# Editing a minibinder against a Streptomyces Tat pathway signal sequence domain protein

The surface covered by the binder consisted mostly of β-strands and the loops around them, with a small stretch of helix, and it mixed hydrophobic, polar and charged residues. It belonged to a Tat pathway signal sequence domain protein from Streptomyces, and the sequence used may represent one domain of that protein.

Target sequence: MKTRRFVTAGVMAALLAGGAGTAVALGGDTSATTATQHRTGTPAAAAATGATRLDTVQAEAVAAARAAARGPRVVRPYEPVEIGQGARMGLLPQGRQNYVVAWNDYAGAVERAKGLVGDSIRPNSLSGGVNSDGDDVLFTGAFRTHTVPARITVQVGDGAVRDAGMLKLPGDPGWGTYYLDAAGEGPLVESVRVTAYGPDGAELARLAFDPAPAGGR

Starting minibinder, 88 residues: MRVSYHYNLDDDGDLESLTITIDLDIVDGLLSLTVTITLEDDDGDEETITIRAVREVDEGSTDNVSVVVDVDDDGKPNVTIPIDVVDN

Predicted complex (target, then binder):
Amino acid sequence: MKTRRFVTAGVMAALLAGGAGTAVALGGDTSATTATQHRTGTPAAAAATGATRLDTVQAEAVAAARAAARGPRVVRPYEPVEIGQGARMGLLPQGRQNYVVAWNDYAGAVERAKGLVGDSIRPNSLSGGVNSDGDDVLFTGAFRTHTVPARITVQVGDGAVRDAGMLKLPGDPGWGTYYLDAAGEGPLVESVRVTAYGPDGAELARLAFDPAPAGGR
Amino acid sequence: MRVSYHYNLDDDGDLESLTITIDLDIVDGLLSLTVTITLEDDDGDEETITIRAVREVDEGSTDNVSVVVDVDDDGKPNVTIPIDVVDN
Repeated sequence: MKTRRFVTAGVMAALLAGGAGTAVALGGDTSATTATQHRTGTPAAAAATGATRLDTVQAEAVAAARAAARGPRVVRPYEPVEIGQGARMGLLPQGRQNYVVAWNDYAGAVERAKGLVGDSIRPNSLSGGVNSDGDDVLFTGAFRTHTVPARITVQVGDGAVRDAGMLKLPGDPGWGTYYLDAAGEGPLVESVRVTAYGPDGAELARLAFDPAPAGGR
Repeated sequence: MRVSYHYNLDDDGDLESLTITIDLDIVDGLLSLTVTITLEDDDGDEETITIRAVREVDEGSTDNVSVVVDVDDDGKPNVTIPIDVVDN
């Protein structure tokens, strides 16, 4: 039986003079996948995941449609929300655009996040988050928009435009989160576009990014 | 920027090693952080997990980004990315 281990690696963001490459921290955009010890010798889990993946895709489509129809779900501070693939998402009132995504130790992830100073994404912008484990992709992120979005969409390449679930804290905090469970839809090899829309259909914010380079470039 | 860490794990469990690679790029005002976690068990089977975080950035910001990986007996590593921000 192994004890818990923590690995901490730090990265100092660099300032780039005269360019758009100013270094920043990623505010509350944390994706956590625990893949460790004891389980990698279990091929049967992968097969069971395949069957569960089919059921999960159906459930995901229904959940996404309901979330889009209602705008963001209002949640309590720290309230865990199942967002797919065993992940839980929770929003924190401390800091700026501060939220967690955790698989195994949600309470611990929340406690660590309470110690963050926080981050500030630009007004009328989105952050992007992607967790990939083979074919299983989970999109997450934050929105900071002048009005509450009615809809956030994710599009991979020229594929279908998908509605993401959305969460926010009570009141008018000016921000919230989104999520889209894309289990079985990987690997992610095409560009991603995330777009937030207001109640009148006007675009509030957009983020586009390329997939992660092979080997983490 | 790319940083890699390799950890040999003890003989008490099924895991042989854990590799964490962190890539941080800023291109055209877009910060991209990629954390790649590779787990190898005692049988030589590998699992690779990638976590990516992306945002637009402003001039004049200085930030620290930390990645915390929690490895235990019960499951996959739990990855937390604490971020400390110098307010603009």

Every structure and every judgment of binding here came from computation, not measurement. Each mutant was made from the working design, meaning the best design up to that point, and was compared with it.

## 1. Arginine 55 to glutamine and glutamate 56 to aspartate

With arginine 55 changed to glutamine and glutamate 56 to aspartate, predicted binding deteriorated relative to the starting design. Both positions lay on binder strand 4. Arg55 had hydrogen-bonded to the backbone of target Ser120 and rested against target Ile121. In a shifted pose, Gln55 still touched Ile121 but bonded to the backbone of target Gly19 instead. Asp56, like the glutamate, lay against target Arg122. Shortening these side chains may have suited that target loop less well, but their effects could not be separated. Neither edit was kept.

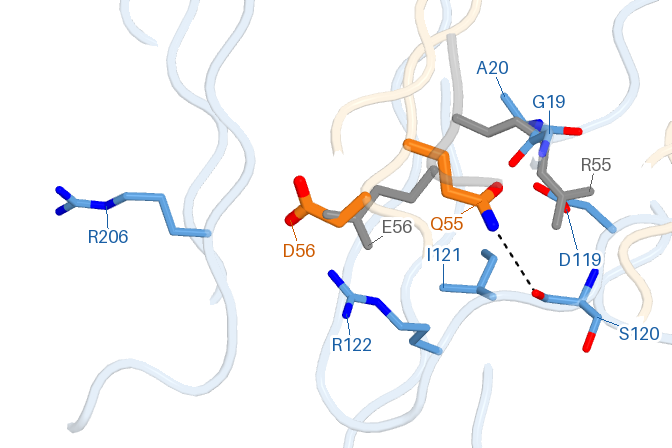
Arginine 55 to glutamine and glutamate 56 to aspartate, with old side chains in gray, new ones in orange and target residues, including Gly19, Ser120, Ile121 and Arg122, in blue. In every panel, a dashed line is a polar contact in that particular model; the text counts only contacts that most of the models share.

## 2. Proline 77 to threonine

When proline 77 to threonine was introduced, modelled binding stayed about the same. Neither residue at this binder loop position held a lasting contact with the target. The pose moved, but the rigidity of proline did not appear necessary here. The working design retained Pro77.

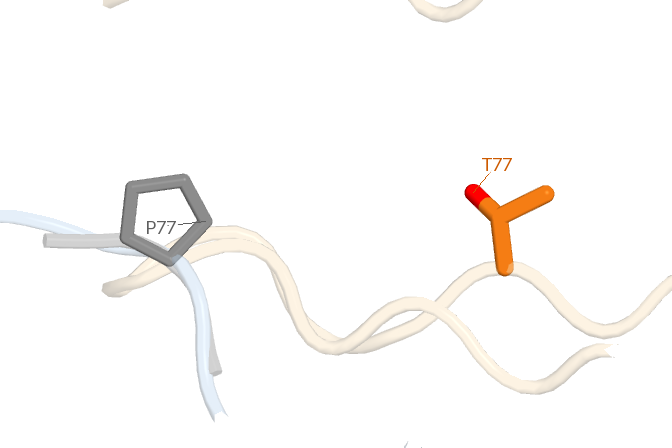
Proline 77 to threonine, with the old binder laid onto the new pose and no target residue near enough to draw.

## 3. Alanine 53 to methionine and glutamate 56 to arginine

The computed effect of alanine 53 to methionine together with glutamate 56 to arginine was essentially null. On binder strand 4, Ala53 had only grazed target Gly128 and Gly129, whereas the longer methionine reached target Val11 in an altered pose. Binder Arg56 placed a positive charge near target Arg122. A hydrophobic gain may have offset the repulsion, or both may have mattered little. The pair was not carried forward.

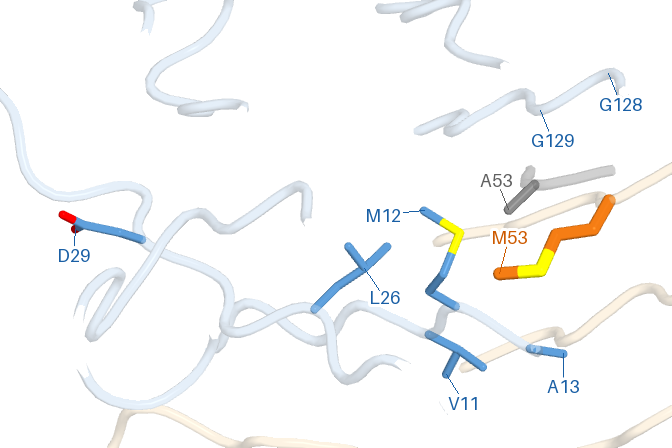
Alanine 53 to methionine, with target residues including Val11, Gly128 and Gly129.

## 4. Arginine 55 to tyrosine

The arginine 55 to tyrosine mutant was predicted to bind far worse. It could not be placed reliably on the target, so its contacts were unknown. A rigid, uncharged ring was plausibly a poor substitute for the flexible arginine that had reached the backbone of target Ser120. Arg55 stayed.

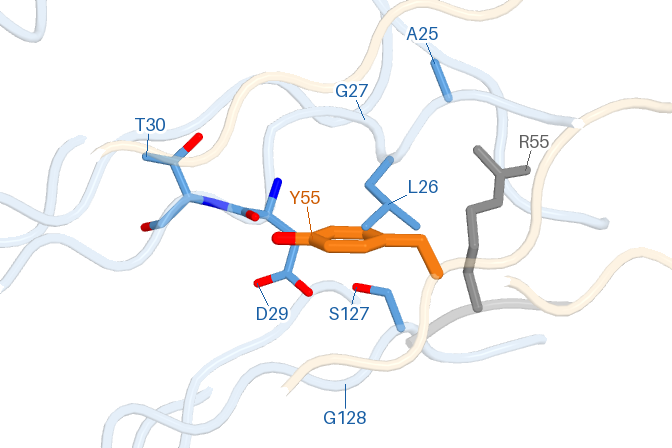
Arginine 55 to tyrosine, overlaid on the earlier design's pose, with target residues including Leu26, Asp29, Ser127 and Gly128.

## 5. Valine 79 to leucine and isoleucine 81 to methionine

Valine 79 to leucine with isoleucine 81 to methionine left predicted complex formation about unaffected. Position 79 lay on binder strand 6 and position 81 in the following loop. Although the pose shifted, neither engaged the target consistently before or after, which probably explained why these conservative swaps were tolerated. Neither was adopted.

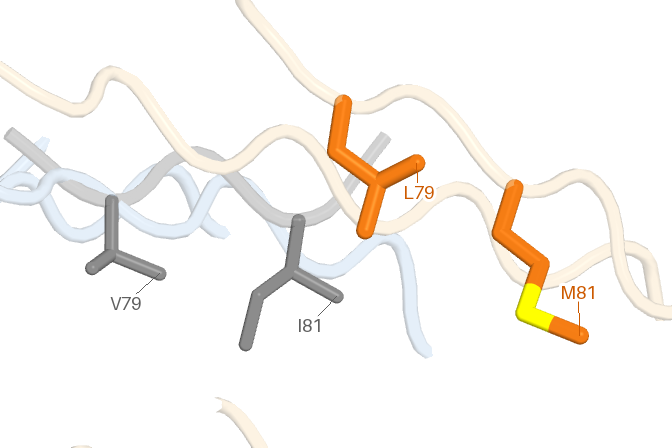
Valine 79 to leucine and isoleucine 81 to methionine, with the old binder laid onto the new pose and no target residue within drawing range.

## 6. Arginine 52 to isoleucine

The arginine 52 to isoleucine mutant had a higher predicted affinity than the working design. Arg52, on binder strand 4, had paired backbone to backbone with target Val130, hydrogen-bonded to the backbone of target Asp210 and Pro211, and touched target Ala212. In the adjusted pose, Ile52 preserved the strand pairing, gave up the other hydrogen bonds and packed against Val130 and Pro211. These nonpolar target residues seemed to suit a branched hydrocarbon better than a charged side chain, which is costly to remove from water. This mutant became the working design.

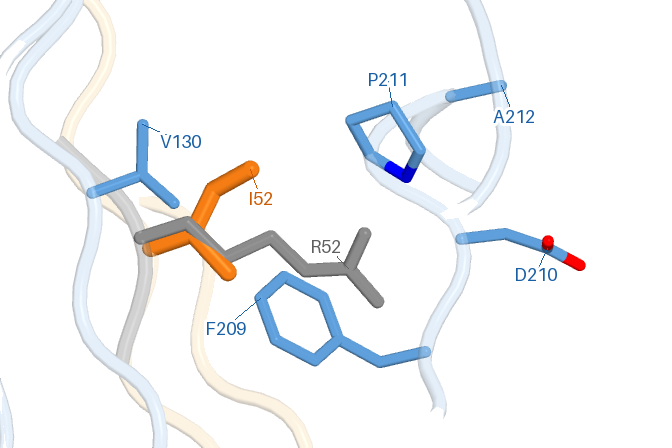
Arginine 52 to isoleucine, with target Val130, Phe209, Asp210, Pro211 and Ala212.

## 7. Isoleucine 52 to glycine

With isoleucine 52 changed to glycine, computed binding deteriorated sharply, and no dependable pose emerged. Glycine removed the side chain that had lain against target Val130 and Pro211. It is also a poor strand former, so both lost packing and a looser binder strand 4 could have contributed. Ile52 was retained.

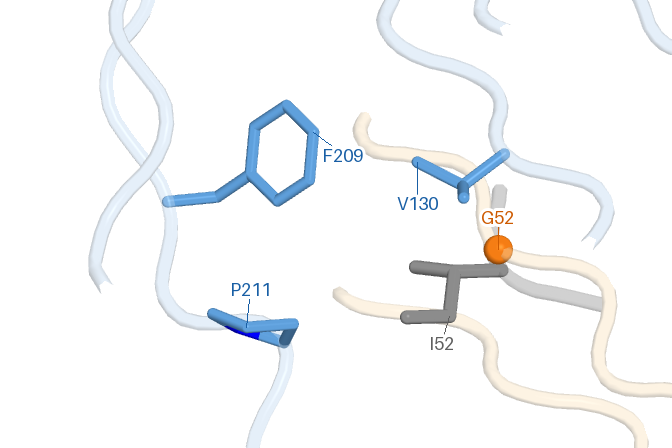
Isoleucine 52 to glycine, overlaid on the earlier design's pose, with target Val130, Phe209 and Pro211.

## 8. Aspartate 63 to valine and threonine 80 to phenylalanine

When aspartate 63 to valine and threonine 80 to phenylalanine were introduced, predicted binding improved. Neither original residue had been in sustained contact with the target. Val63, on binder strand 5, now paired its backbone with that of target Ala13. Phe80, on binder strand 6, lay against Ala109 and Arg112 in the target's helix and Leu116 in the loop beyond. Elsewhere, binder Leu9 gained a backbone hydrogen bond to target Arg5, while binder Val54 and Arg55 picked up packing against target Leu207 and Ile121, respectively.

Valine favors strands much more than aspartate does and may have steadied the pairing, while the aromatic ring could cover nonpolar surface beyond the reach of threonine. Neither edit was tried alone, so the credit belonged to the pair. Both joined Ile52 in the working design.

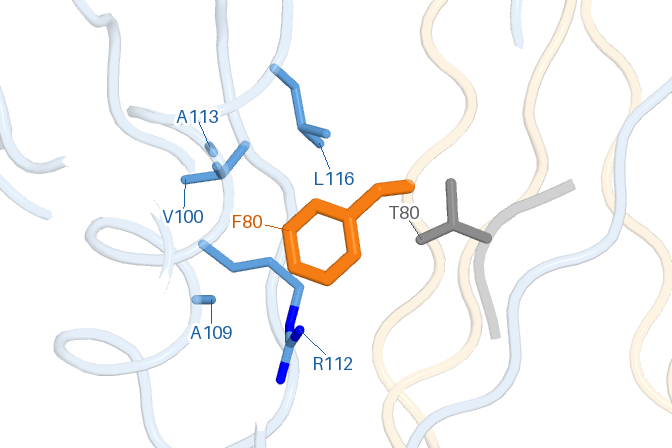
Threonine 80 to phenylalanine, with the old binder laid onto the new pose and target residues including Ala109, Arg112 and Leu116.

## 9. Isoleucine 52 to leucine

The modelled effect of isoleucine 52 to leucine on binding was negligible. Leucine reproduced the backbone pairing with target Val130 and the packing against target Val130, Phe209 and Pro211, and binder Tyr5 gained a contact with target Gly27. The patch apparently called for aliphatic bulk, with little regard to where the side chain branched. The working design kept Ile52.

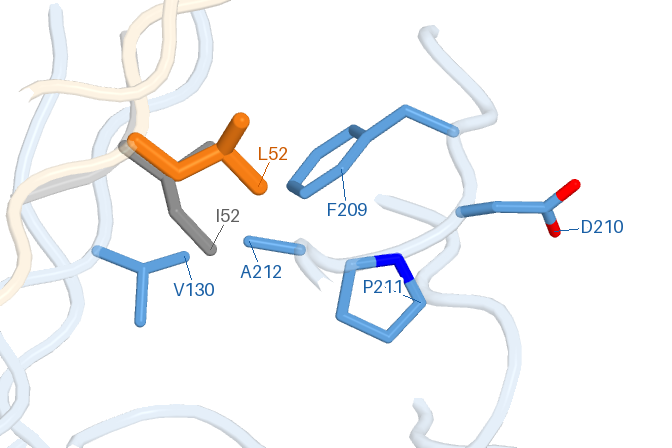
Isoleucine 52 to leucine, with target residues including Val130, Phe209 and Pro211.

## 10. Valine 63 to phenylalanine and aspartate 73 to serine

The mutant carrying valine 63 to phenylalanine and aspartate 73 to serine was expected to bind much worse, and its placement on the target was uncertain. Binder Val63 had paired with target Ala13, whereas Asp73, in a binder loop, had only brushed target Thr3 and Arg5. A bulky ring could have disturbed the strand pairing, but a contribution from the loop edit could not be excluded. Both were dropped.

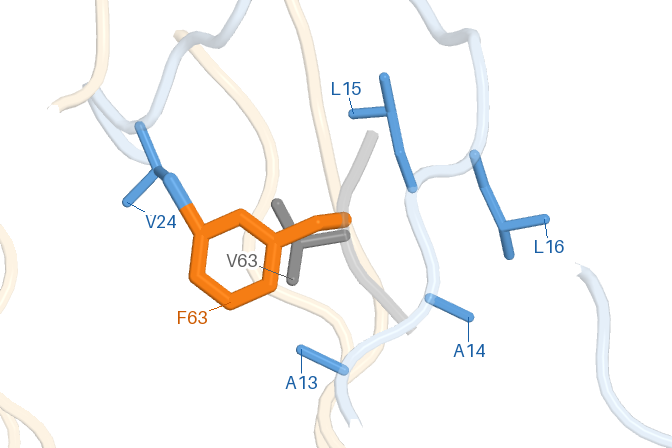
Valine 63 to phenylalanine, with target Ala13, Ala14, Leu15, Leu16 and Val24.

## 11. Isoleucine 52 to serine and aspartate 58 to valine

Isoleucine 52 to serine with aspartate 58 to valine strongly disfavored complex formation in the prediction, which yielded no trustworthy pose. Small, polar serine was unlikely to replace the packing of isoleucine against target Val130, Phe209 and Pro211. Valine could not make the salt bridge that Asp58, in a binder loop, had formed with target Arg122. Either loss, or both, could have been responsible, and neither edit was kept.

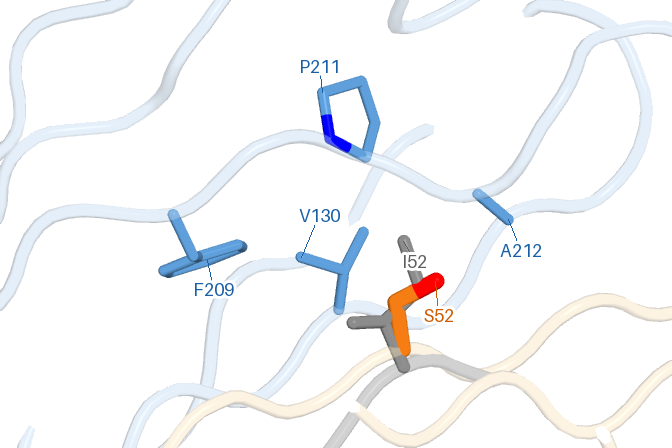
Isoleucine 52 to serine, overlaid on the earlier design's pose, with target Val130, Phe209, Pro211 and Ala212.

## 12. Arginine 55 to lysine and valine 67 to glutamine

The mutant with arginine 55 to lysine and valine 67 to glutamine had a far lower computed affinity, and its binding geometry was unresolved. In the working design, Arg55 formed a salt bridge with target Asp119, bonded to the backbone of target Ser120 and lay against target Ile121 and Ser127. Val67, on binder strand 5, paired with target Ala9. Lysine preserved the charge but lacked arginine's broad hydrogen-bonding group, and glutamine favors strands less than valine does. Either change might have mattered. The working design was unchanged.

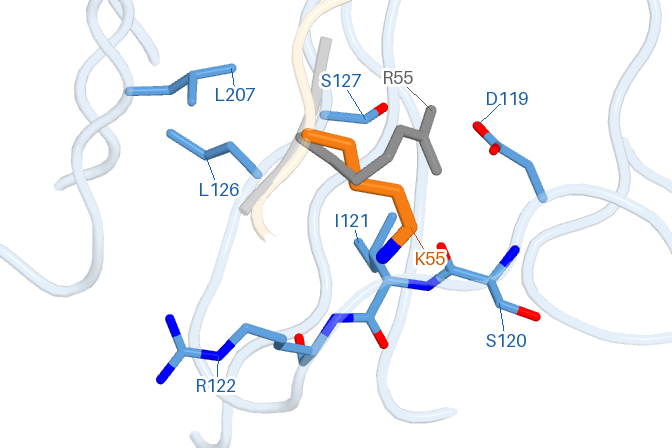
Arginine 55 to lysine, overlaid on the earlier design's pose, with target residues including Asp119, Ser120, Ile121 and Ser127.

## 13. Aspartate 84 to tyrosine

With aspartate 84 changed to tyrosine, predicted binding deteriorated. Asp84, on binder strand 7, had formed a salt bridge with target Arg96 and touched target Val117. Tyrosine maintained only the Val117 contact, making the lost charge pair a likely cause. Binder Ile20 and Val68 gained packing against target Val7 and Thr8, respectively, while binder Asp70 came near the similarly charged target Asp105. Asp84 stayed.

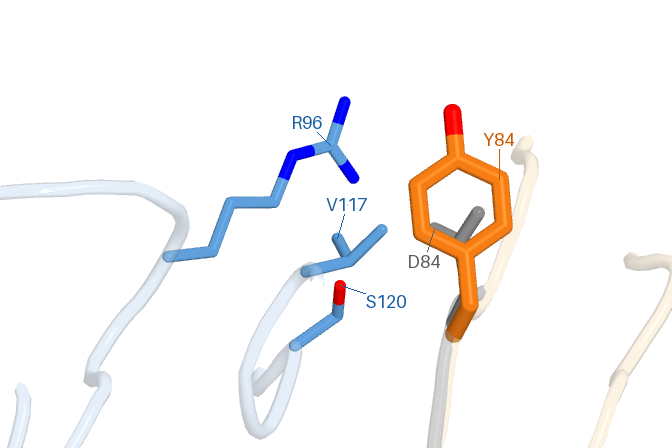
Aspartate 84 to tyrosine, with target Arg96, Val117 and Ser120.

## 14. Aspartate 74 to leucine

When aspartate 74 to leucine was introduced, modelled binding stayed much the same. Asp74, in a binder loop, had made only glancing contact with target Lys2. Leu74 hydrogen-bonded to target Arg39 through its backbone, which required no particular side chain. Binder Met1 and Tyr5 gained contacts with target Ala23 and Gly27, and binder Asp70 again approached target Asp105. These changes brought no evident net benefit, and the edit was set aside.

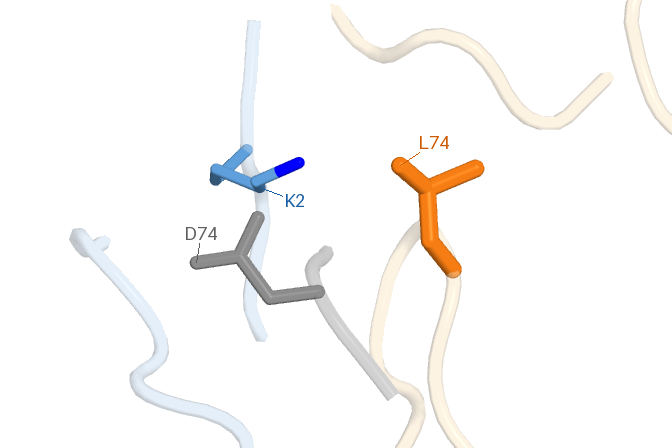
Aspartate 74 to leucine, with the old binder laid onto the new pose and target Lys2 drawn.

## 15. Valine 85 to leucine

Valine 85 to leucine had no appreciable effect on computed binding. On binder strand 7, both residues rested against target Ser120, and the longer side chain found no new partner. Val85 was retained.

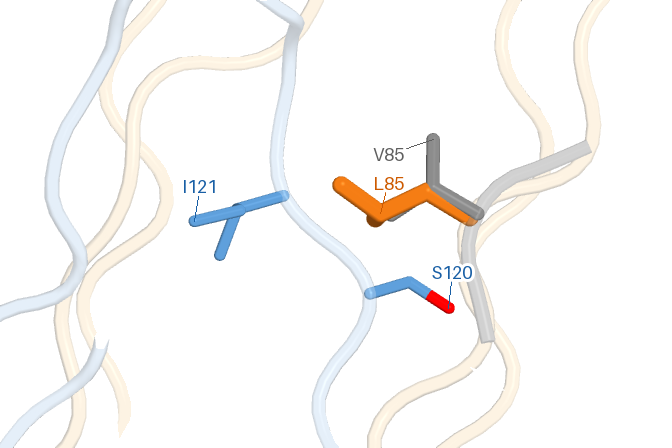
Valine 85 to leucine, with target Ser120 and Ile121.

## 16. Tyrosine 7 to phenylalanine

The tyrosine 7 to phenylalanine mutant was predicted to bind about equally well. The ring, on binder strand 1, stayed against target Val7 and also touched target Asp29, suggesting that the hydroxyl was dispensable. Binder Asp70 moved near target Asp105 and binder Arg55 lost its packing against target Ile121, with no apparent net cost. The edit was not adopted.

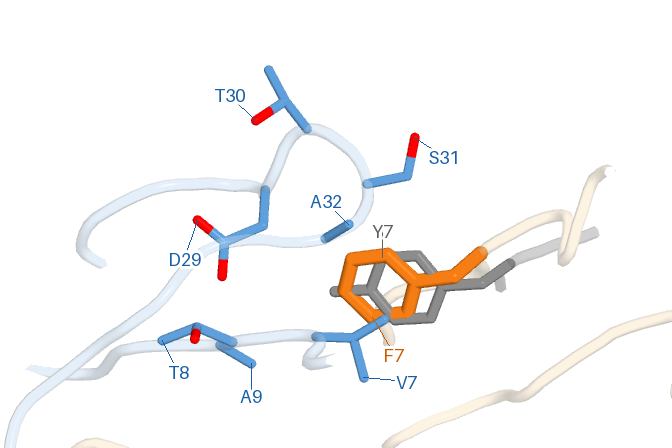
Tyrosine 7 to phenylalanine, with target residues including Val7, Thr8, Ala9 and Asp29.

## The final design

The best design overall was mutant 8, carrying arginine 52 to isoleucine, aspartate 63 to valine and threonine 80 to phenylalanine. It was predicted to bind far better than the start, with a confidently modelled interface.

Final sequence: MRVSYHYNLDDDGDLESLTITIDLDIVDGLLSLTVTITLEDDDGDEETITIIAVREVDEGSTVNVSVVVDVDDDGKPNVFIPIDVVDN

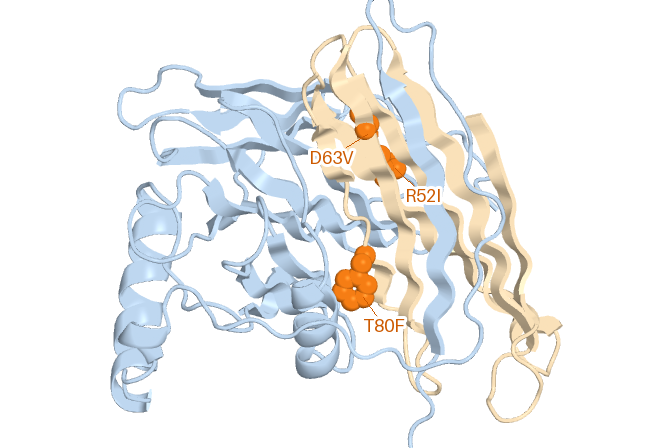
The whole final complex, with the target in pale blue, the binder in pale orange and the side chains that differ from the start as orange spheres.

## What the target wanted from a binder

The predictions favored an interface built on backbone pairing. Binder strand 4 ran along target Gly128, Val130 and Ser132, binder strand 5 followed the target from Arg5 to Leu15, and binder Ile83 paired with target Gly118 and Ser120.

On that framework, they favored isoleucine or leucine at binder position 52, against target Val130, Phe209 and Pro211. They also favored a strand-forming valine at position 63 combined with phenylalanine at position 80, beside the target's helix. Among the binder's charged residues, single edits supported keeping Arg55, near target Asp119 and Ser120, and Asp84, opposite target Arg96. The case for binder Asp58 and Val67 was less certain because it rested on paired edits.

The predictions argued against glycine or arginine at binder position 52 and tyrosine at 55 or 84. Serine at 52, glutamine or lysine at 55, valine at 58, phenylalanine at 63 and glutamine at 67 were suspect, though each fared poorly alongside another edit. Binder positions 7, 74, 77, 79, 81 and 85 tolerated the edits tried but offered no predicted gain.